The target is a co-chaperone DjlA N-terminal domain-containing protein from a Nitrospirota bacterium.

Target sequence: MSDQQQYRREDLEKIFTACIAMSTLDGEIHLDEIKPVVSFIEGRWQSGYGDINKLSEEANESALEILKSHSLYKSLGGIAESLSGSLDQGQKDAVLKLLSTVLHADGEGHEMEHGMYDIFTRKFEA

Starting nanobody, numbered sequentially along the chain: QVQLVESGGGLVQVGGSLRLSCVVSGSIYSLYFTGWYRQAPGKRREMVADILLPNLADYAGSVKGRFTISRDNAKKTSYLQMNNVKPEDTGVYYCRLESRGDYWGQGTQVTVSS

Co-folded model of the target and the binder:
């Protein structure tokens, strides 16, 4: 199912936030691992949403706050719940595919990254 | 039309510091990666550092811990802080911007002398 309906700017920011948090969890990152996320956001960006580079800065700040927190899974659960209430099914499917791509970017994902992915699958099913 | 203008190159003593700047002119409406490459005489151009976001930056192994890349999107400027420079850091340093297009500056010479 394609994600035909336009994404909200706020939801693109949350998607980017989740992807950044997942990709930087272990502290080692290569920029090639984030390129699928950049492509996802770019392809869904609309004129009138403003400066996409400002959105990336905002998403990164949020991701760093999540990674510093002692309740990482709770924070991601809130993002997943918000997206679940806003996205249609095609959009949910596309986001899960993107998160799976991030999870497997350097081979097998770590146990925590699988746990983060599972939060989204559970919330998107509710 | 996007253009990149480097500045800050010059002569620096071994162990010294130098800061390169790259200003983007024109409008960029897409996400972009920006970074620095260098080329020594007789060698191919190599990546030095590349950045999307402060915590999403890559470095060549030879410069890790000595060089720091940063960017200021409001000023449309990237910076390469070069500390503890070595003779092998000598070369022409090129600013690069990668988005839907691939853009390069004209280069700025860095020469490390003893």
């Amino acid at each position: 199912m394609s994600d035909q309906q336009q994404y909200r700017r706020e939801d693109l920011e949350k998607i980017f936030t989740a992807c950044i948090a997942m990709s930087t969890l272990d502290g080692e990152i290569h920029l090639d691992e984030i390129k699928p996320v950049v492509s996802f956001i770019e392809g869904r960006w609309q004129s009138g949403y403003g400066d996409i580079n400002k959105l990336s800065e905002e998403a990164n700040e949020s991701a760093l706050e999540i990674l510093k927190s002692h309740s990482l899974y709770k924070s991601l659960g809130g993002i997943a719940e918000s997206l679940s209430g806003s996205l249609d099914q095609g959009q949910k499917d596309a986001v899960l595919k993107l998160l799976s791509t991030v999870l497997h970017a350097d081979g097998e994902g770590h146990e925590m990254e699988h746990g983060m992915y599972d939060i989204f699958t559970r919330k998107f099913e509710a | 039309q996007v253009q990149l203008v480097e500045s800050g190159g010059g002569l620096v003593q071994v162990g010294g510091s130098l800061r390169l700047s790259c200003v983007v002119s024109g409008s960029i409406y897409s996400l972009y990666f920006t970074g620095w490459y260098r080329q020594a005489p007789g060698k191919r151009r190599e990546m030095v550092a590349d950045i999307l976001l402060p915590n999403l930056a890559d470095y060549a192994g030879s410069v890790k811990g000595r060089f720091t890349i940063s960017r200021d999107n409001a000023k449309k400027t990237s910076y390469l802080q070069m500390n503890n420079v070595k003779p092998e850091d000598t070369g022409v340093y090129y600013c690069r911007l990668e988005s839907r297009g691939d853009y390069w500056g004209q280069g700025t010479q860095v020469t490390v002398s003893s």

All structures and effects on binding described here come from calculation rather than experiment.

## Step 1: S30->G

Binder S30, in CDR1, made a backbone hydrogen bond to target N53, and S30->G removed its side chain. Predicted binding was essentially unchanged, so the starting design remained the running best. Glycine kept the bond to N53, although neighboring binder L31 lost its contacts with target E42. The serine hydroxyl apparently contributed little.

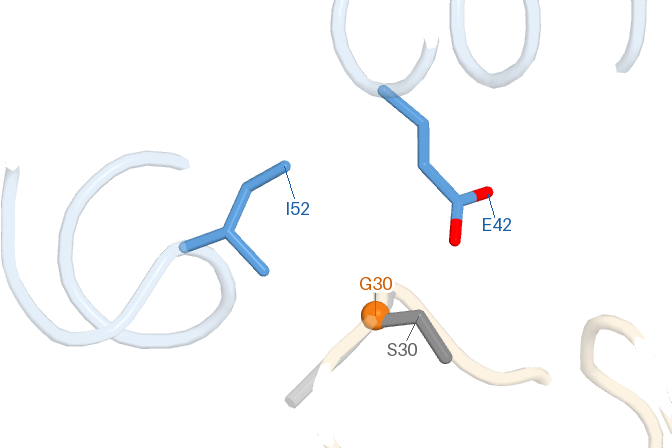
S30->G near target E42 and I52, with the old side chain gray, the new one orange and target residues blue. These views use one predicted model apiece and draw its polar contacts as dashes; the text goes by what most predictions agree on, which may be fewer bonds.

## Step 2: N55->P

In CDR2, binder N55 hydrogen-bonded to target N60 and lay against target L64. The mutation N55->P was strongly disfavored by the calculation and was dropped. The variant could not be placed reliably on the target. Proline lacks the side-chain amide and also restricts the backbone, and either change could have upset this loop.

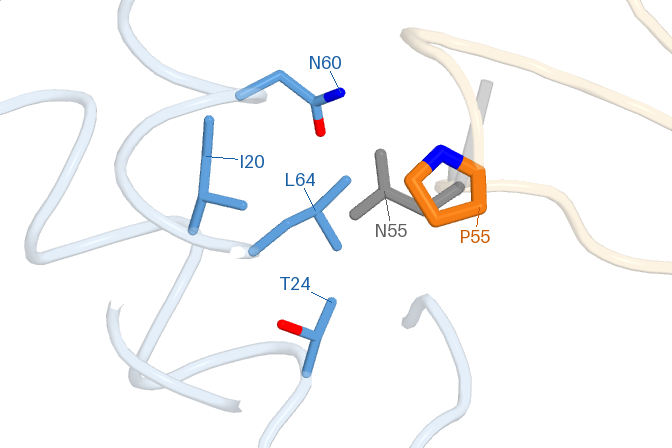
N55->P with target I20, T24, N60 and L64.

## Step 3: L56->S

The mutation L56->S replaced a CDR2 leucine that rested on target T24, I29 and I34. Predicted affinity decreased sharply, and the leucine stayed. With no trustworthy binding geometry for the variant, the explanation rests on the original contacts: a small polar side chain probably could not cover the two target isoleucines as leucine had.

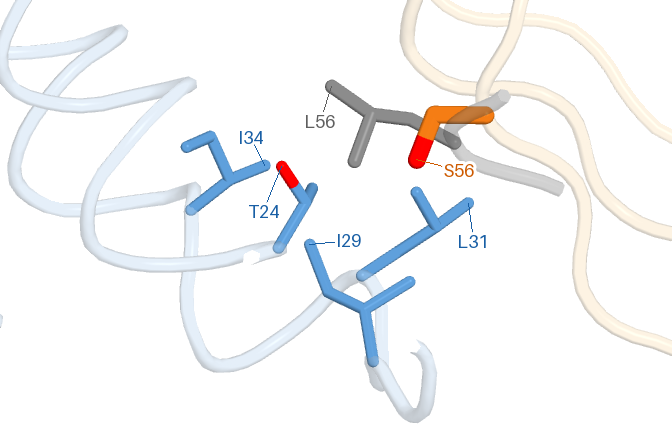
L56->S laid onto the earlier design's pose, with target T24, I29, L31 and I34.

## Step 4: D58->N

Binder D58, also in CDR2, sat against target L31. D58->N kept its size while removing its charge. Predicted binding was weaker, and the running best stood. The asparagine only grazed target I29, H30 and L31, and binder L53 lost contact with target E57. A carboxylate may suit this target loop better, since it is a stronger hydrogen-bond acceptor than an amide.

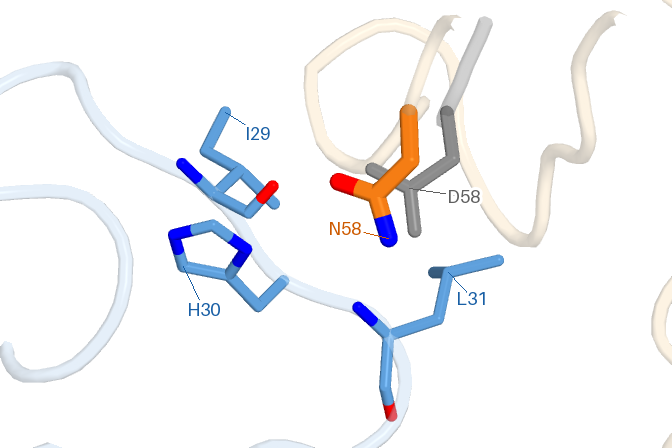
D58->N beside target I29, H30 and L31.

## Step 5: F33->N

The ring of binder F33, in CDR1, lay across target L31, I34, K35 and V38. The mutation F33->N was predicted to weaken binding greatly and was discarded. No dependable model of the complex emerged. These helical target residues offer a largely nonpolar surface, including the aliphatic stem of the lysine, which a short amide would be expected to cover poorly.

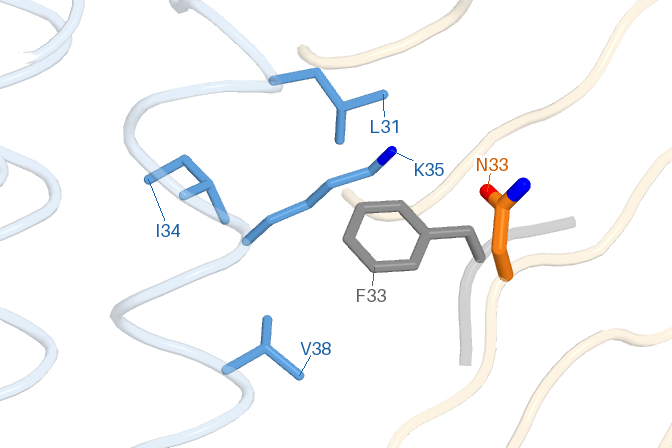
F33->N with target L31, I34, K35 and V38.

## Step 6: T34->I

Binder T34, in CDR1, had no consistent contact with the target. With T34->I, predicted affinity increased, and this variant became the running best. The isoleucine made no consistent contact either, so the interface does not explain the gain. This position usually points into the nanobody core, where a more hydrophobic residue might better support the loop carrying binder L31 and F33.

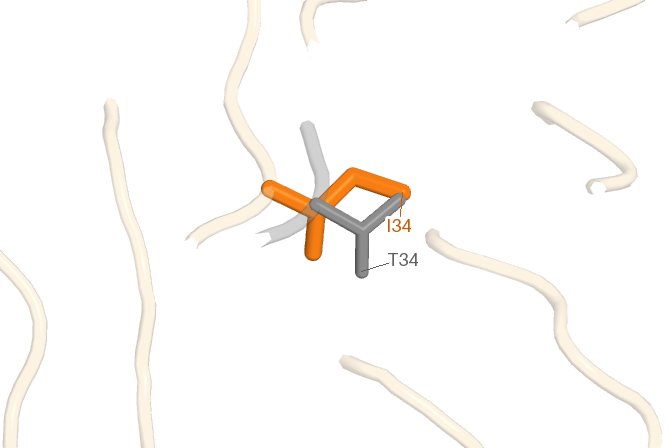
T34->I, with no target residue close enough to be drawn.

## Step 7: L31->V

Binder L31, in CDR1, nestled among target F16, V38, E42, I52 and N53, and made a backbone hydrogen bond to E42. L31->V shortened it by one carbon. The calculation disfavored the change, so leucine was retained.

Valine kept the hydrogen bond and still touched target V38, E42 and I52, but no longer reached F16 or N53. Binder L52 also lost contact with target I34, and binder D58 lost a hydrogen bond that it made to the backbone of target L31 in the running best. Leucine's extra reach seems necessary to fill this pocket.

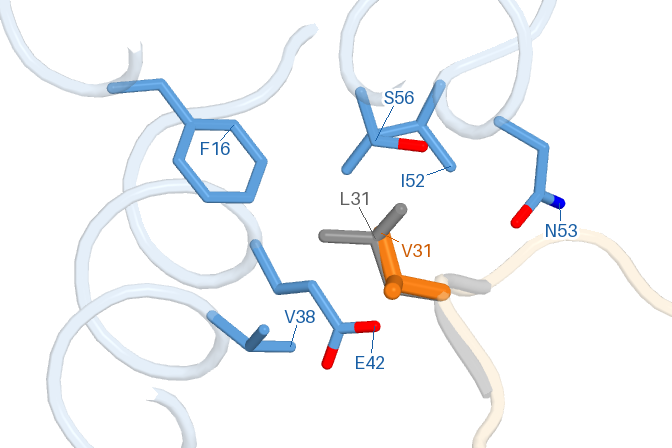
L31->V among target F16, V38, E42, I52, N53 and S56.

## Step 8: L52->F

In CDR2, binder L52 leaned on target I34, and L52->F put an aromatic ring in its place. Predicted binding was stronger, and the mutation joined T34->I in the running best. Phenylalanine kept the contact with target I34 and extended to F16 and V38. It probably filled nonpolar space that leucine had left open, next to the surfaces already covered by binder L31 and F33.

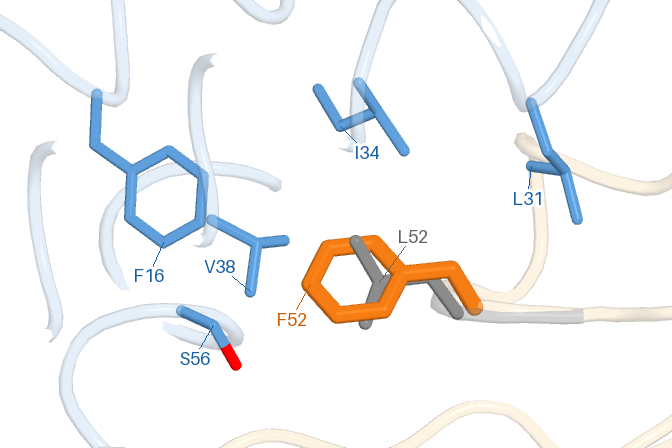
L52->F with target F16, L31, I34, V38 and S56.

## Step 9: D58->E

Binder D58 touched target L31 and hydrogen-bonded to its backbone. The mutation D58->E, which lengthened the side chain and kept the charge, was predicted to strengthen binding and was carried forward.

Glutamate preserved both interactions and also lay against target H30. Elsewhere, binder L31 reached target I41, binder N55 gained a hydrogen bond to target T24, and binder L56 met target S23. Taken with the asparagine result, this suggests that the site prefers a carboxylate, and that the longer arm let the binder settle more snugly.

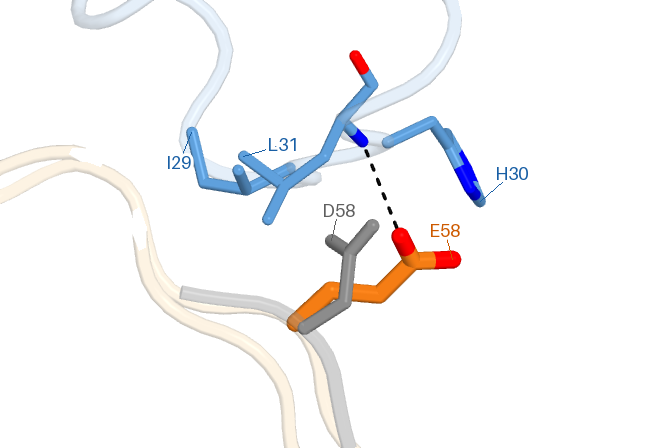
D58->E beside target I29, H30 and L31.

## Step 10: L56->R

Binder L56 now contacted target S23, I29 and I34. L56->R introduced a long, positively charged side chain. Predicted binding was much weaker, leaving the running best as it was. Arginine lay against target S23 and T24 and hydrogen-bonded to both, but gave up the isoleucines, while binder L31 lost target I41. The new polar bonds apparently could not make up for the lost hydrophobic packing.

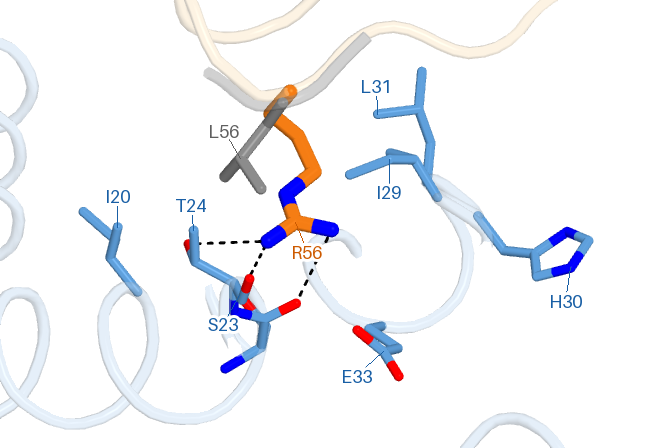
L56->R with target I20, S23, T24, I29, H30, L31 and E33.

## Step 11: S30->T

The mutation S30->T added a methyl group to the binder serine whose backbone bonded to target N53. The calculation showed no real preference, and serine was kept. Threonine retained that bond and touched target E42, while binder L56 lost contact with target S23. As with glycine, the side chain seemed to matter little to an interaction made through the backbone.

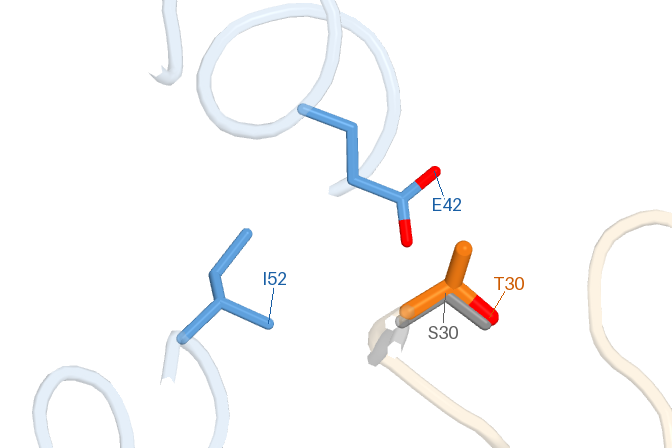
S30->T near target E42 and I52.

## Step 12: L53->T

In the running best, binder L53 of CDR2 rested on target I20 and N60. L53->T made it smaller and more polar. Predicted affinity decreased, and the mutation was not kept.

Threonine touched target S56 and N60 and hydrogen-bonded to N60, but did not reach I20. Binder F52 picked up target S56, whereas binder N55 lost its bonds to target T24 and N60, and binder L31 lost target I41. The new hydrogen bond thus seems to have come at the cost of both nonpolar contact and a neighbor's polar network.

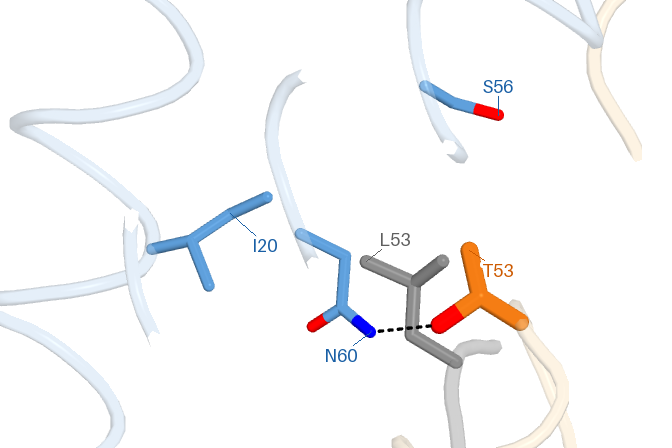
L53->T with target I20, S56 and N60.

## Step 13: N55->G

Binder N55 was hydrogen-bonded to target T24 and N60 and touched target L64 when N55->G removed its side chain. This was heavily disfavored by the calculation, so asparagine remained.

Glycine made no lasting contact with the target. The losses extended to CDR1, where binder S30 lost its bond to target N53 and binder L31 no longer touched target F16 or I41. Since both rigid proline and flexible glycine were predicted to bind far more weakly, the simplest inference is that the asparagine side chain helps hold the binder in position.

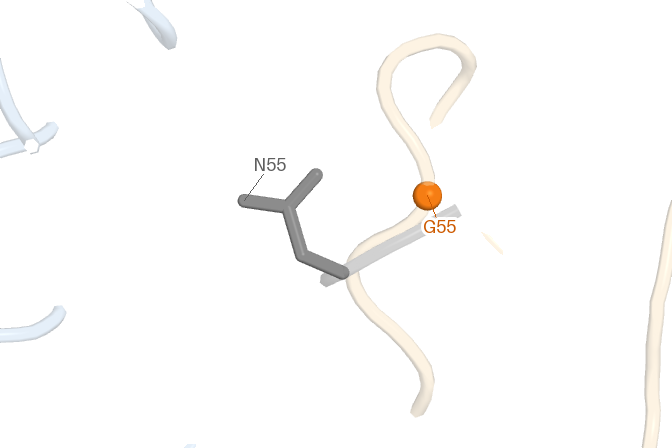
N55->G with the old binder laid onto the new pose and no target residue close enough to be drawn.

## Step 14: S30->D

The mutation S30->D placed a negative charge on the binder residue that made the backbone bond to target N53. Predicted affinity stayed about level, and the running best was unchanged. The bond survived, although the aspartate sat near the like charge of target E42, and binder L31 and L56 lost target I41 and S23, respectively. The position may be exposed enough for water to soften the repulsion.

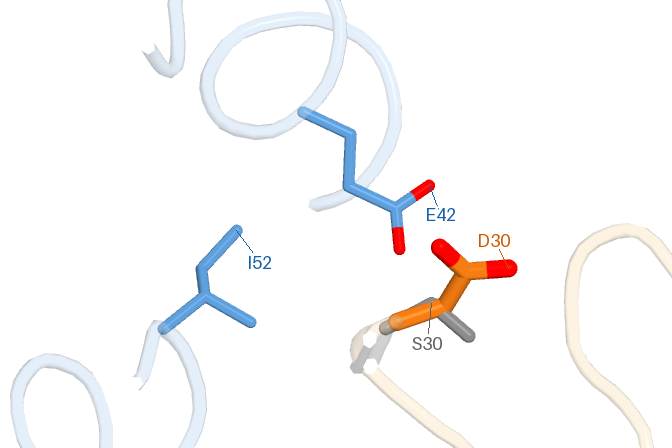
S30->D near target E42 and I52.

## Step 15: L56->A

L56->A trimmed the binder leucine lying on target S23, I29 and I34 to a methyl group. The mutation was predicted to weaken binding and was set aside.

Alanine touched only target I29. Binder N55 gained a backbone-to-backbone hydrogen bond with that residue but lost target L64, while binder L31 and L53 lost target I41 and I20, respectively. The predicted penalty was milder than with serine or arginine, perhaps because alanine, though too small, was still nonpolar.

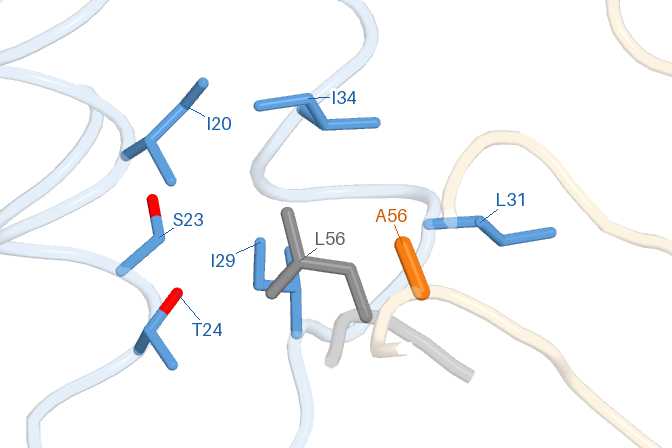
L56->A with target I20, S23, T24, I29, L31 and I34.

## Step 16: L56->Y

The mutation L56->Y put a large aromatic side chain where binder L56 met target S23, I29 and I34. Predicted affinity decreased steeply, and leucine was retained.

Tyrosine contacted target I20, I29 and I34 and hydrogen-bonded to S23. However, binder L53 lost target I20, binder L31 lost target I41, and a salt bridge between CDR3 residue R100 and target E42 disappeared. The ring may have been too bulky for the site, making its own contacts while shifting the rest of the binder.

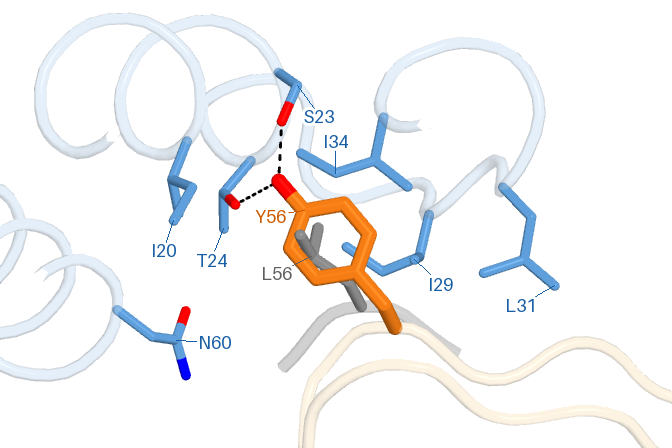
L56->Y with target I20, S23, T24, I29, L31, I34 and N60.

## The resulting design

The best design overall was the one from step 9, carrying T34->I, L52->F and D58->E. Its predicted binding was much stronger than that of the starting nanobody, and its interface was modelled with confidence.

Final sequence: QVQLVESGGGLVQVGGSLRLSCVVSGSIYSLYFIGWYRQAPGKRREMVADIFLPNLAEYAGSVKGRFTISRDNAKKTSYLQMNNVKPEDTGVYYCRLESRGDYWGQGTQVTVSS

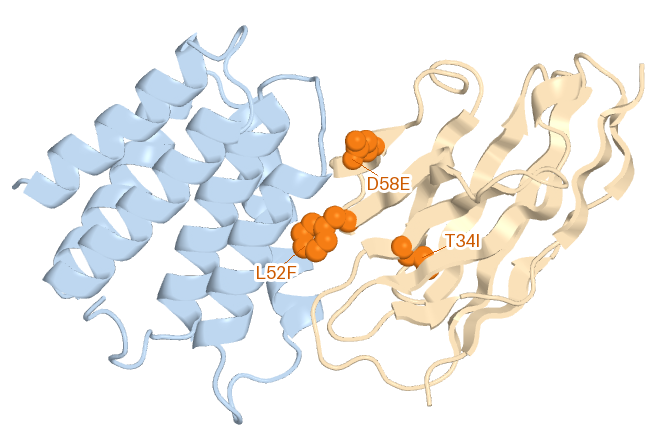
The whole final complex, with the target pale blue, the binder pale orange and the side chains that differ from the start as orange spheres.

## What this target wants

The predictions favor well-fitted hydrophobic side chains over the target's helical surface around F16, I34 and V38. On the binder, that means a leucine at 31 long enough to reach target F16, and phenylalanines at 33 and 52. Leucine is also favored at binder 53, against target I20, and at binder 56, against target I29 and I34. Position 56 was especially selective, with smaller, charged and aromatic replacements all predicted to bind more weakly.

Among the binder's polar residues, the calculations favor asparagine at 55, bonding to target T24 and N60, and glutamate at 58, bonding to the backbone of target L31. The final model also had salt bridges from binder K64, E98 and R100 to target E28, K35 and E42, respectively, though no mutation tested them. Isoleucine at binder 34 is favored without touching the target, while binder 30 tolerated glycine, threonine and aspartate.

The predictions argue against shrinking the hydrophobic anchors, removing the side-chain amide at binder 55 or neutralizing binder 58. They also warn against gaining a hydrogen bond at the expense of existing packing, as happened with threonine at binder 53 and with arginine or tyrosine at binder 56.